# Designing a minibinder against an AraC effector-binding domain

The target is an AraC effector-binding domain-containing protein from Paenibacillus dendritiformis.

Target sequence: MEGSIVTKGEFKIVGMGWTGPFSAAPAIPSLWQEFAERVNEIEYRIHPFQFVAASHDRPTDFTYYIGVEVSDWGQLPDGMIGLTIPTQRYARFTCTGPMAQVSDFYVRCFDWIRQEGYEKNNAVLGLESYDQRYHPAIDDPDRETNEFEIYIPLQS

Starting binder, 63 residues: QSLASFFKSSGLGEILLVRALAQFFRGSDNVPDAVKEFFDEFMAADDEEAEEIINEFLKKMKQ

Co-folded model of the target and the binder:
């Protein structure tokens, strides 16, 4: 697997946030379900089939956002938030295959970043981009055709 | 759904486990190898052993 270096310009999402320890992560499928049921409340969605997961991992817990890119926040639905994701350089990787292989995806991504002389930026949100190729809360994780992108933020 | 079942088979769980492992091992000399070794052991374990593995790991993360 080879990555690419991309700079994503500033963009906006509207979505739902969650913070908790990794032991409470089984609550996240319910967050996805609620968000999917309510996504039509969002006024200015740009990409009708795409979802963005944004996360900040810490030693004991993590913050996880599920959202959709918008051209403007508009009037935020009750229980939703607007985020502005700043311009940031990422290592982008396309991950294809069953989720039982996901450790291999991430191992190759981290090895590639190190080999190419980059460092992960632990101070900013990492991103995962999902669409019709694979929805992590709905689709069968065992499909060989599952595909999504990860964006690992890099130190300048 | 048990913790092990969530992390072994939900798709989201597998992605989140790898990220938790990367965070846990972040100071080690070889994060990719540490993550893979744990993940492979966990995925190969039977239900009872997998539950013990994941609960011990999450307890260690809180420290």
């Amino acid at each position: 697997m080879e990555g690419s270096i991309v700079t994503k310009g500033e963009f906006k999402i509207v979505g739902m946030g969650w913070t908790g320890p990794f032991s409470a992560a089984p609550a996240i499928p319910s967050l996805w379900q609620e968000f999917a049921e309510r996504v039509n409340e969002i006024e200015y969605r740009i990409h009708p089939f795409q979802f963005v997961a944004a996360s900040h991992d810490r030693p004991t817990d993590f913050t996880y956002y599920i959202g959709v890119e918008v051209s403007d926040w508009g009037q935020l639905p009750d229980g939703m938030i607007g985020l502005t994701i700043p311009t940031q350089r990422y290592a982008r990787f396309t991950c294809t295959g069953p989720m039982a292989q996901v450790s291999d995806f991430y191992v190759r991504c981290f090895d590639w970043i190190r080999q190419e002389g980059y460092e992960k930026n632990n101070a900013v949100l990492g991103l995962e981009s999902y669409d019709q190729r694979y929805h992590p809360a709905i689709d069968d994780p065992d499909r060989e055709t599952n595909e999504f992108e990860i964006y690992i933020p890099l130190q300048s | 759904q048990s913790l092990a079942s969530f992390f072994k088979s939900s798709g989201l769980g597998e992605i989140l486990l790898v990220r938790a492992l990367a965070q846990f091992f972040r100071g080690s000399d070889n994060v990719p190898d540490a993550v893979k070794e744990f993940f492979d052991e966990f995925m190969a374990a039977d239900d009872e052993e997998a539950e013990e593995i994941i609960n011990e790991f999450l307890k260690k993360m809180k420290q």

Target Phe22, Ala25, Pro26 and Pro29 form one largely nonpolar part of the site, and Met99, Val102, Tyr106, Val107 and Phe110 form another. The target's strands add polar Ser55, Asp57 and Glu128. The binder has four helices, and helix 2 reaches all three regions.

Every structure and binding effect described here comes from computation, not experiment.

## 1. Ile15→Val + Leu16→Tyr

Once Ile15→Val + Leu16→Tyr is introduced, the binder is predicted to bind far more loosely than the starting design, which remains the current lead. In binder helix 2, Ile15 originally meets target Met99 and Phe148, and Leu16 meets target Phe62. The variant cannot be placed reliably on the target, so contacts cannot explain the loss.

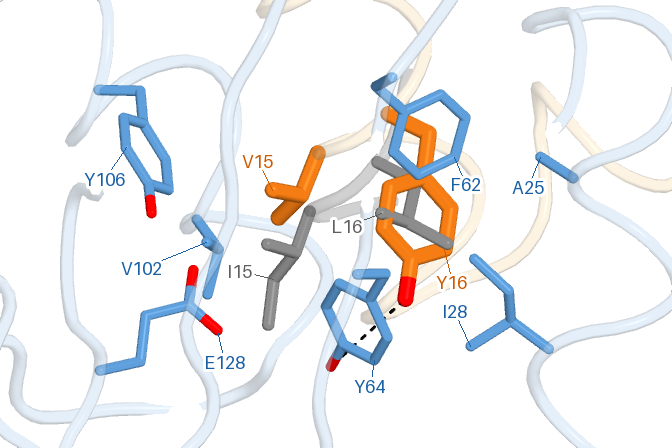
Ile15→Val + Leu16→Tyr, with old side chains gray, new ones orange and target residues, including Phe62, Tyr64 and Tyr106, blue. The close-ups each come from a single predicted structure, whose polar contacts are dashed; the text follows the consensus of the predictions, so the two can differ.

## 2. Glu14→Leu + Pro32→Ile

For Glu14→Leu + Pro32→Ile, the prediction is a far tighter binder than the current lead, and both changes carry forward. In binder helix 2, Leu14 touches target Met99 as glutamate did, but without the charge. In helix 3, Ile32 keeps proline's contacts with target Val107 and Asp111 and adds Phe110. Either change could improve nonpolar packing; their shares cannot be separated.

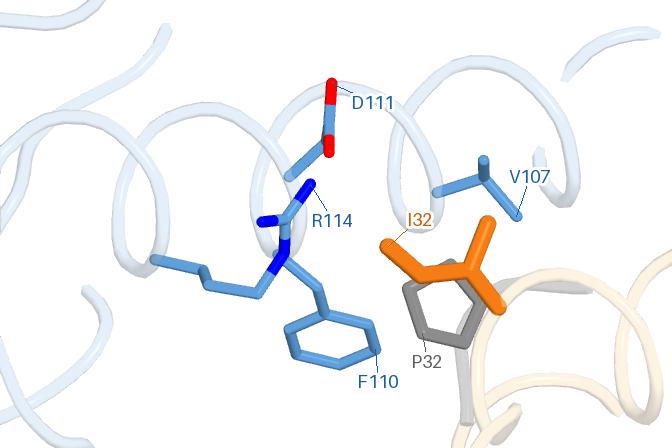
Pro32→Ile beside target Val107, Phe110, Asp111 and Arg114.

## 3. Gln23→Leu

The modeled complex suggests that Gln23→Leu tightens binding relative to the current lead, so it is kept. Both side chains at this helix 2 position lie against target Asp57, Arg58 and Pro59, and leucine also reaches Asn122. Despite the charges here, proline's ring and arginine's carbon chain offer nonpolar surface, which may suit leucine.

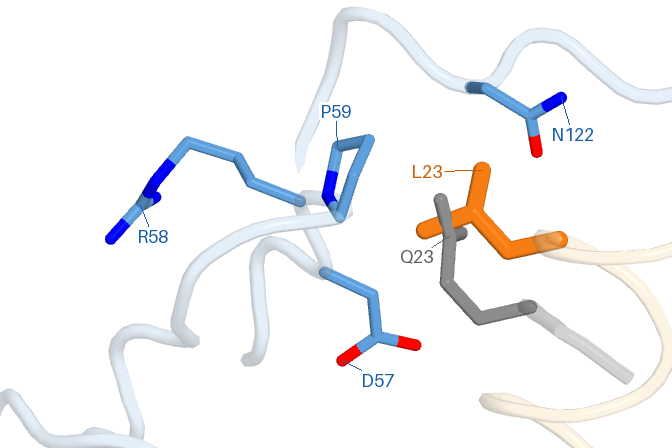
Gln23→Leu with target Asp57, Arg58, Pro59 and Asn122.

## 4. Ile15→Val + Val18→Leu

With Ile15→Val + Val18→Leu in place, predicted binding is far looser, and the current lead stands. Binder Ile15 rests on target Val102, Tyr106 and Glu128, whereas the shorter valine only grazes its surroundings. One helical turn away, Leu18 keeps target Tyr106 and adds Val102 and Ser103. Those additions may not offset lost packing at position 15, or the extra bulk may itself be costly.

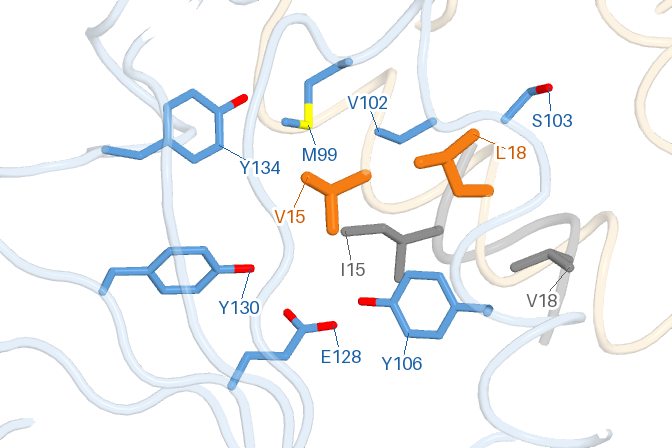
Ile15→Val + Val18→Leu near target Val102, Ser103, Tyr106 and Glu128.

## 5. Phe7→Val + Ile32→Thr

Phe7→Val + Ile32→Thr gives a binder expected to be looser than the current lead, and is dropped. In binder helix 1, Phe7 only brushes target Phe22 and Ala25, while valine settles against Phe22. In helix 3, Thr32 touches target Val107 and hydrogen-bonds to Asp111 but loses Phe110. The new bond may be a poor trade for that aromatic contact, though neither change is tested alone.

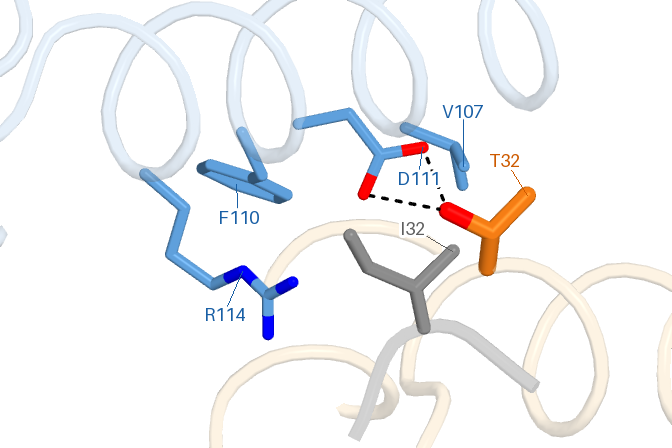
Ile32→Thr beside target Val107, Phe110 and Asp111.

## 6. Leu14→Ala + Met61→Arg

Modeling suggests that Leu14→Ala + Met61→Arg greatly loosens binding, so the current lead stays. Binder Leu14 now covers target Ala100, Val102 and Ser103; alanine reaches only Ser103. In helix 4, Arg61 retains methionine's contacts with target Phe22 and Pro59 and hydrogen-bonds to the backbone of Arg58 and Pro59. Lost packing at position 14, a charge beside nonpolar surface, or both could outweigh those bonds.

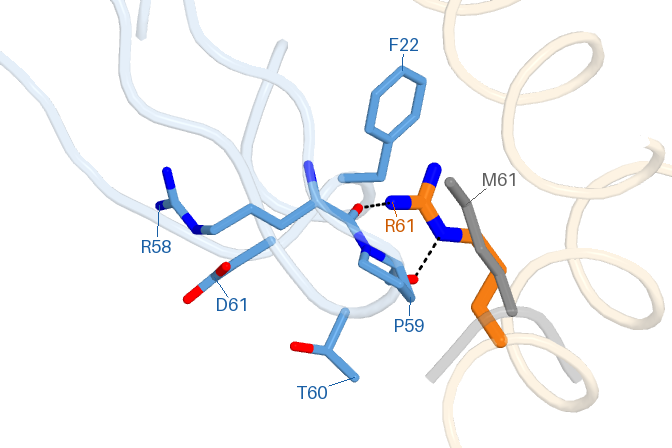
Met61→Arg with target Phe22, Arg58 and Pro59.

## 7. Lys36→Arg

Once Lys36→Arg is made, the binder is predicted to bind about as before, and the current lead keeps lysine. Either side chain reaches from helix 3 to target Val107. Both carry a positive charge on a long, flexible stem, which plausibly makes them interchangeable here.

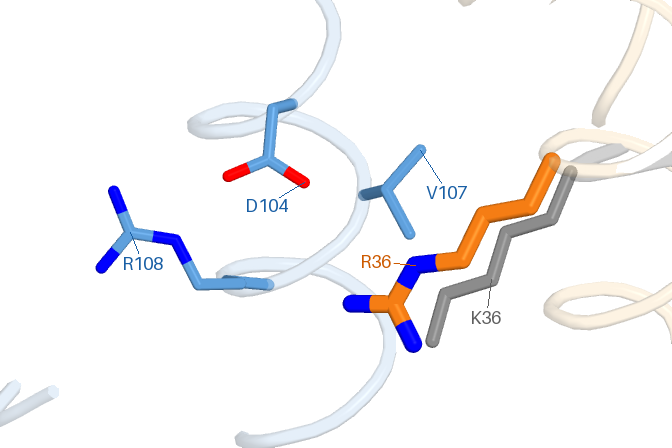
Lys36→Arg near target Asp104, Val107 and Arg108.

## 8. Ala22→Tyr + Val31→Pro

For Ala22→Tyr + Val31→Pro, the computed outcome is tighter binding, and this variant becomes the current lead. In binder helix 2, Ala22 touches only target Phe110, while tyrosine extends to Arg114 and Lys120 as well. In helix 3, Val31 has no lasting target contact, but Pro31 meets target Arg114, as binder Ile32 now does. Together the changes seem to widen the interface, with rings lying against long, charged side chains.

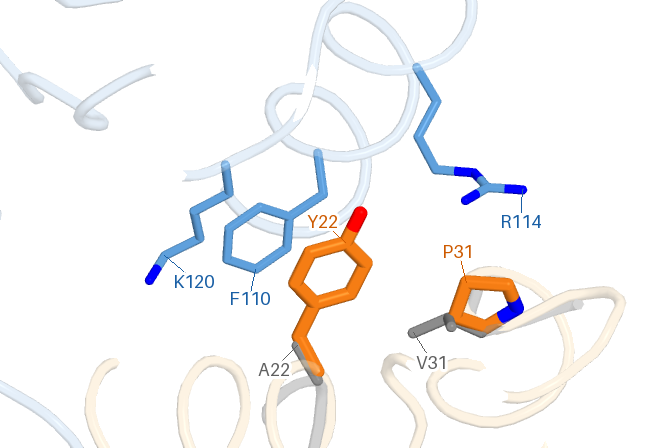
Ala22→Tyr + Val31→Pro with target Phe110, Arg114 and Lys120.

## 9. Leu14→Asn + Ile15→Thr

The modeled complex indicates that Leu14→Asn + Ile15→Thr loosens binding versus the current lead, so neither is kept. Binder Asn14 hydrogen-bonds to target Ser103 but gives up Ala100 and Val102. Binder Thr15 keeps target Tyr106 and loses Val102 and Glu128. This stretch of helix 2 appears to benefit more from nonpolar coverage than from an added hydrogen bond.

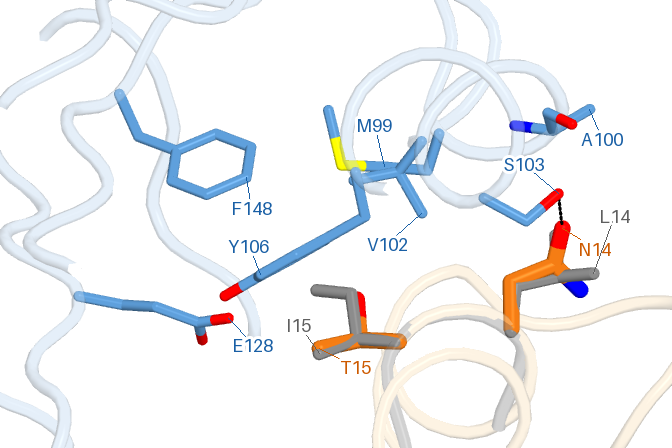
Leu14→Asn + Ile15→Thr near target Ala100, Val102, Ser103 and Tyr106.

## 10. Phe6→His + Met61→Arg

With Phe6→His + Met61→Arg introduced, the binder is expected to bind far more loosely, leaving the current lead unchanged. In binder helix 1, Phe6 spans target Ala25, Pro26 and Pro29; the more polar histidine holds only Pro26. Binder Arg61 still touches target Phe22 and again bonds to the backbone of Arg58 and Pro59. Both variants containing Arg61 also lose packing at their other changed position, so arginine cannot be singled out.

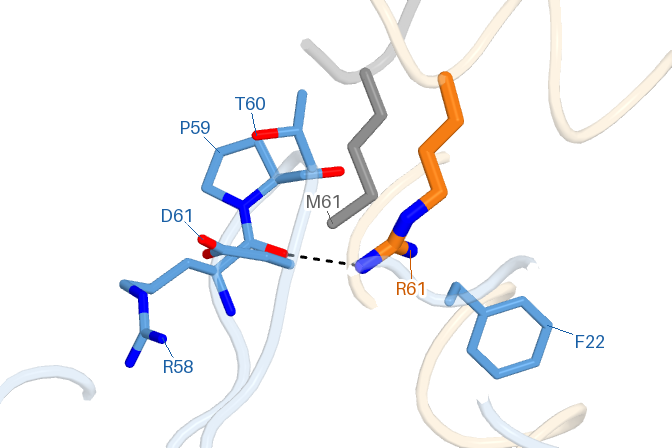
Met61→Arg beside target Phe22, Arg58 and Pro59.

## 11. Leu12→Trp + Leu14→Phe

Leu12→Trp + Leu14→Phe yields predicted binding on par with the current lead, which keeps both leucines. In helix 2, Trp12 retains target Ile28 and Pro29 and trades Tyr64 for Trp32 and Pro136. Binder Phe14 adds target Met99 to leucine's contacts. There seems to be room for aromatic rings, but the pair brings no net gain.

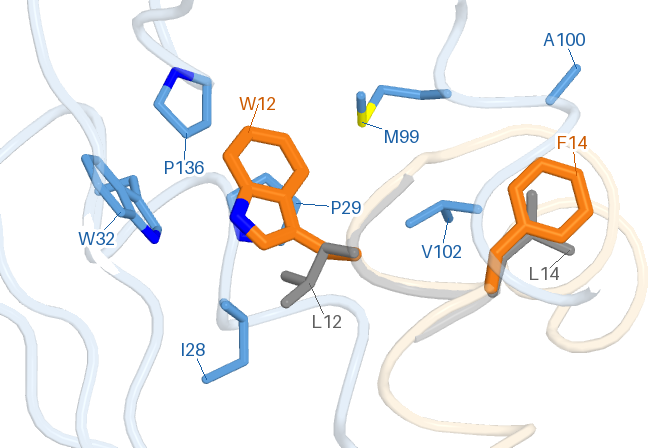
Leu12→Trp + Leu14→Phe with target Ile28, Trp32, Met99 and Pro136.

## 12. Leu14→Ile + Ile32→Leu

The model suggests that Leu14→Ile + Ile32→Leu sharply loosens binding, and the current lead holds. Binder Ile14 keeps target Val102 and Ser103 but loses Ala100. Binder Leu32 keeps target Phe110 and Asp111 but loses Arg114, as does binder Pro31. Each change swaps one isomer for another, which points to side-chain shape as the cause.

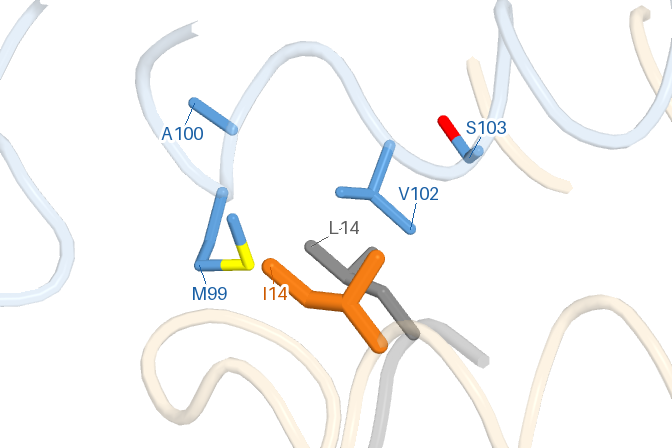
Leu14→Ile near target Met99, Ala100, Val102 and Ser103.

## 13. Leu16→Phe

Once Leu16→Phe is in place, predicted binding is much as before, so the current lead retains leucine. Binder Leu16 contacts target Phe22 and Phe62, and the larger ring adds Ala25, Ile28 and Tyr64. Meanwhile, binder Leu12 loses target Ile28, Pro29 and Tyr64. Phenylalanine may simply take over surface that its neighbor already covers.

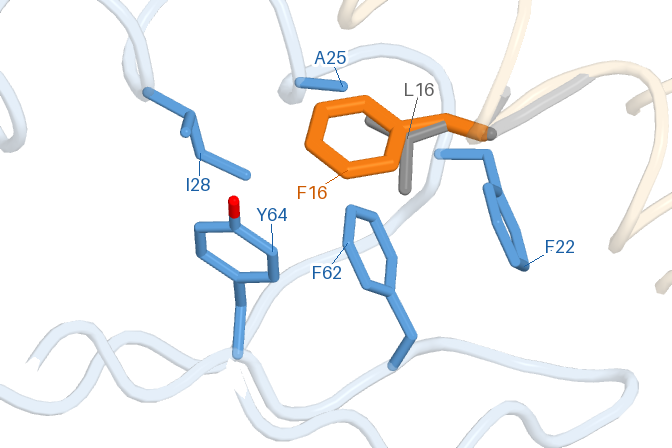
Leu16→Phe among target Phe22, Ala25, Ile28, Phe62 and Tyr64.

## 14. Leu14→Ile

For Leu14→Ile alone, the prediction is a looser binder than the current lead, and the change is dropped. Again it keeps target Val102 and Ser103 and loses Ala100. Isoleucine branches closer to the backbone than leucine, which may fit this helical position less well. The larger loss in variant 12 suggests that Ile32→Leu adds a cost there.

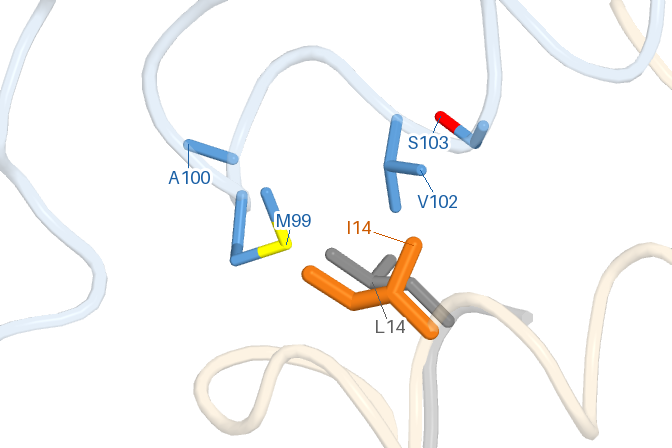
Leu14→Ile beside target Ala100, Val102 and Ser103.

## 15. Arg19→Leu

The modeled complex suggests that Arg19→Leu greatly weakens binding, so the current lead keeps arginine. From helix 2, Arg19 forms salt bridges with target Asp57 and Glu128, hydrogen-bonds to Ser55 and lies against Tyr106. Leucine's side chain can make none of those polar bonds. The binder docks differently, with Leu19 beside target Pro29, Trp32 and Pro136, implying that arginine helps set its orientation.

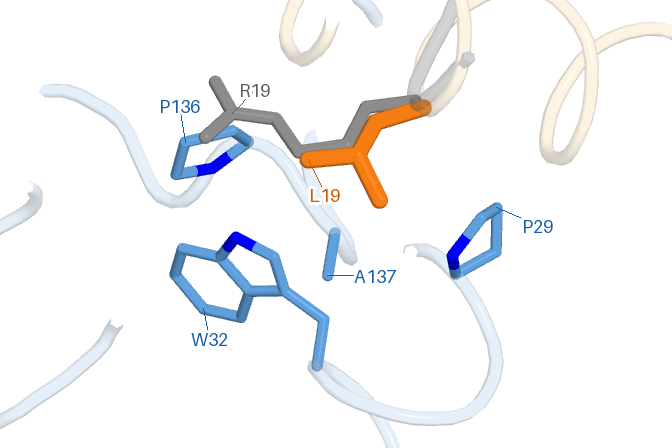
Arg19→Leu, with the old binder overlaid on the new pose, near target Pro29, Trp32 and Pro136.

## 16. Leu16→Thr

With Leu16→Thr introduced, the binder is predicted to bind more loosely, and the current lead stays. Threonine still touches target Phe22 and Phe62, so its own partners do not explain the loss. A smaller, polar side chain may cover these rings less well. Other contacts shift too, with binder Leu14 losing target Ala100 and Ser103.

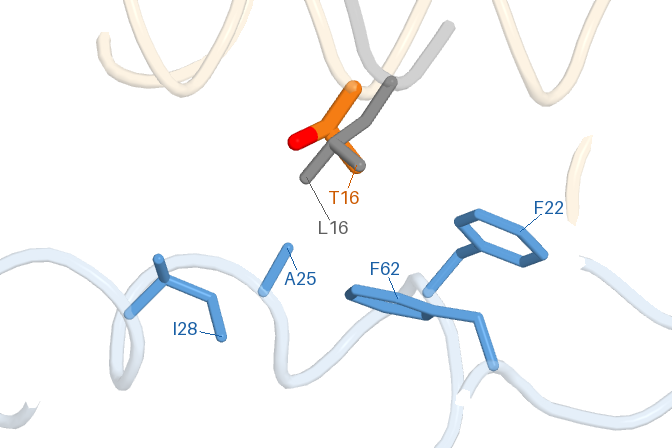
Leu16→Thr with target Phe22, Ala25, Ile28 and Phe62.

## The resulting design

The best design overall is variant 8, carrying Glu14→Leu + Ala22→Tyr + Gln23→Leu + Val31→Pro + Pro32→Ile. It is predicted to bind far more tightly than the starting design, with a confidently modeled interface.

Final sequence: QSLASFFKSSGLGLILLVRALYLFFRGSDNPIDAVKEFFDEFMAADDEEAEEIINEFLKKMKQ

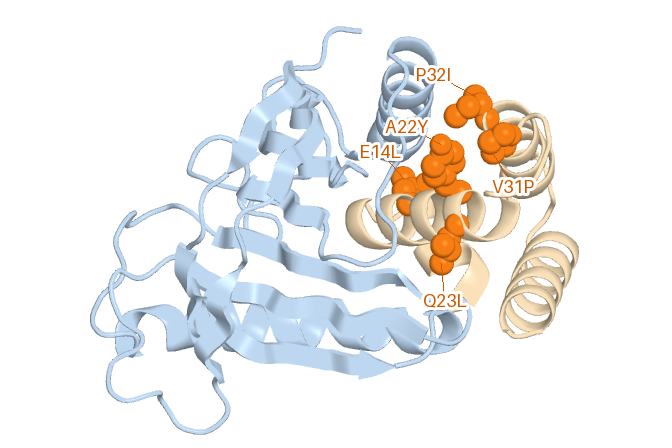
The whole final complex, with the target pale blue, the binder pale orange and side chains that differ from the start as orange spheres.

## What this target wants from a binder

The predictions favor a charged anchor surrounded by well-fitted nonpolar side chains. The anchor is binder Arg19, facing target Ser55, Asp57 and Glu128. Around it on helix 2, they favor Leu14 and Ile15 against the target's Ala100 to Tyr106 stretch, leucine or phenylalanine at position 16 against target Phe22 and Phe62, and Leu23 beside target Pro59.

Around target Phe110 and Arg114, the favored binder combination is Tyr22, Pro31 and Ile32. Binder Phe6 and Met61 cover nonpolar surface near target Pro26 and Phe22, respectively. Evidence for these five positions, and for Ile15, comes only from paired changes.

The predictions argue against removing the anchor, shrinking the nonpolar residues at binder positions 14 to 16, or trading packing for hydrogen bonds. Extra aromatic bulk at positions 12, 14 and 16 shows no modeled benefit, and even exchanging leucine and isoleucine can weaken predicted binding.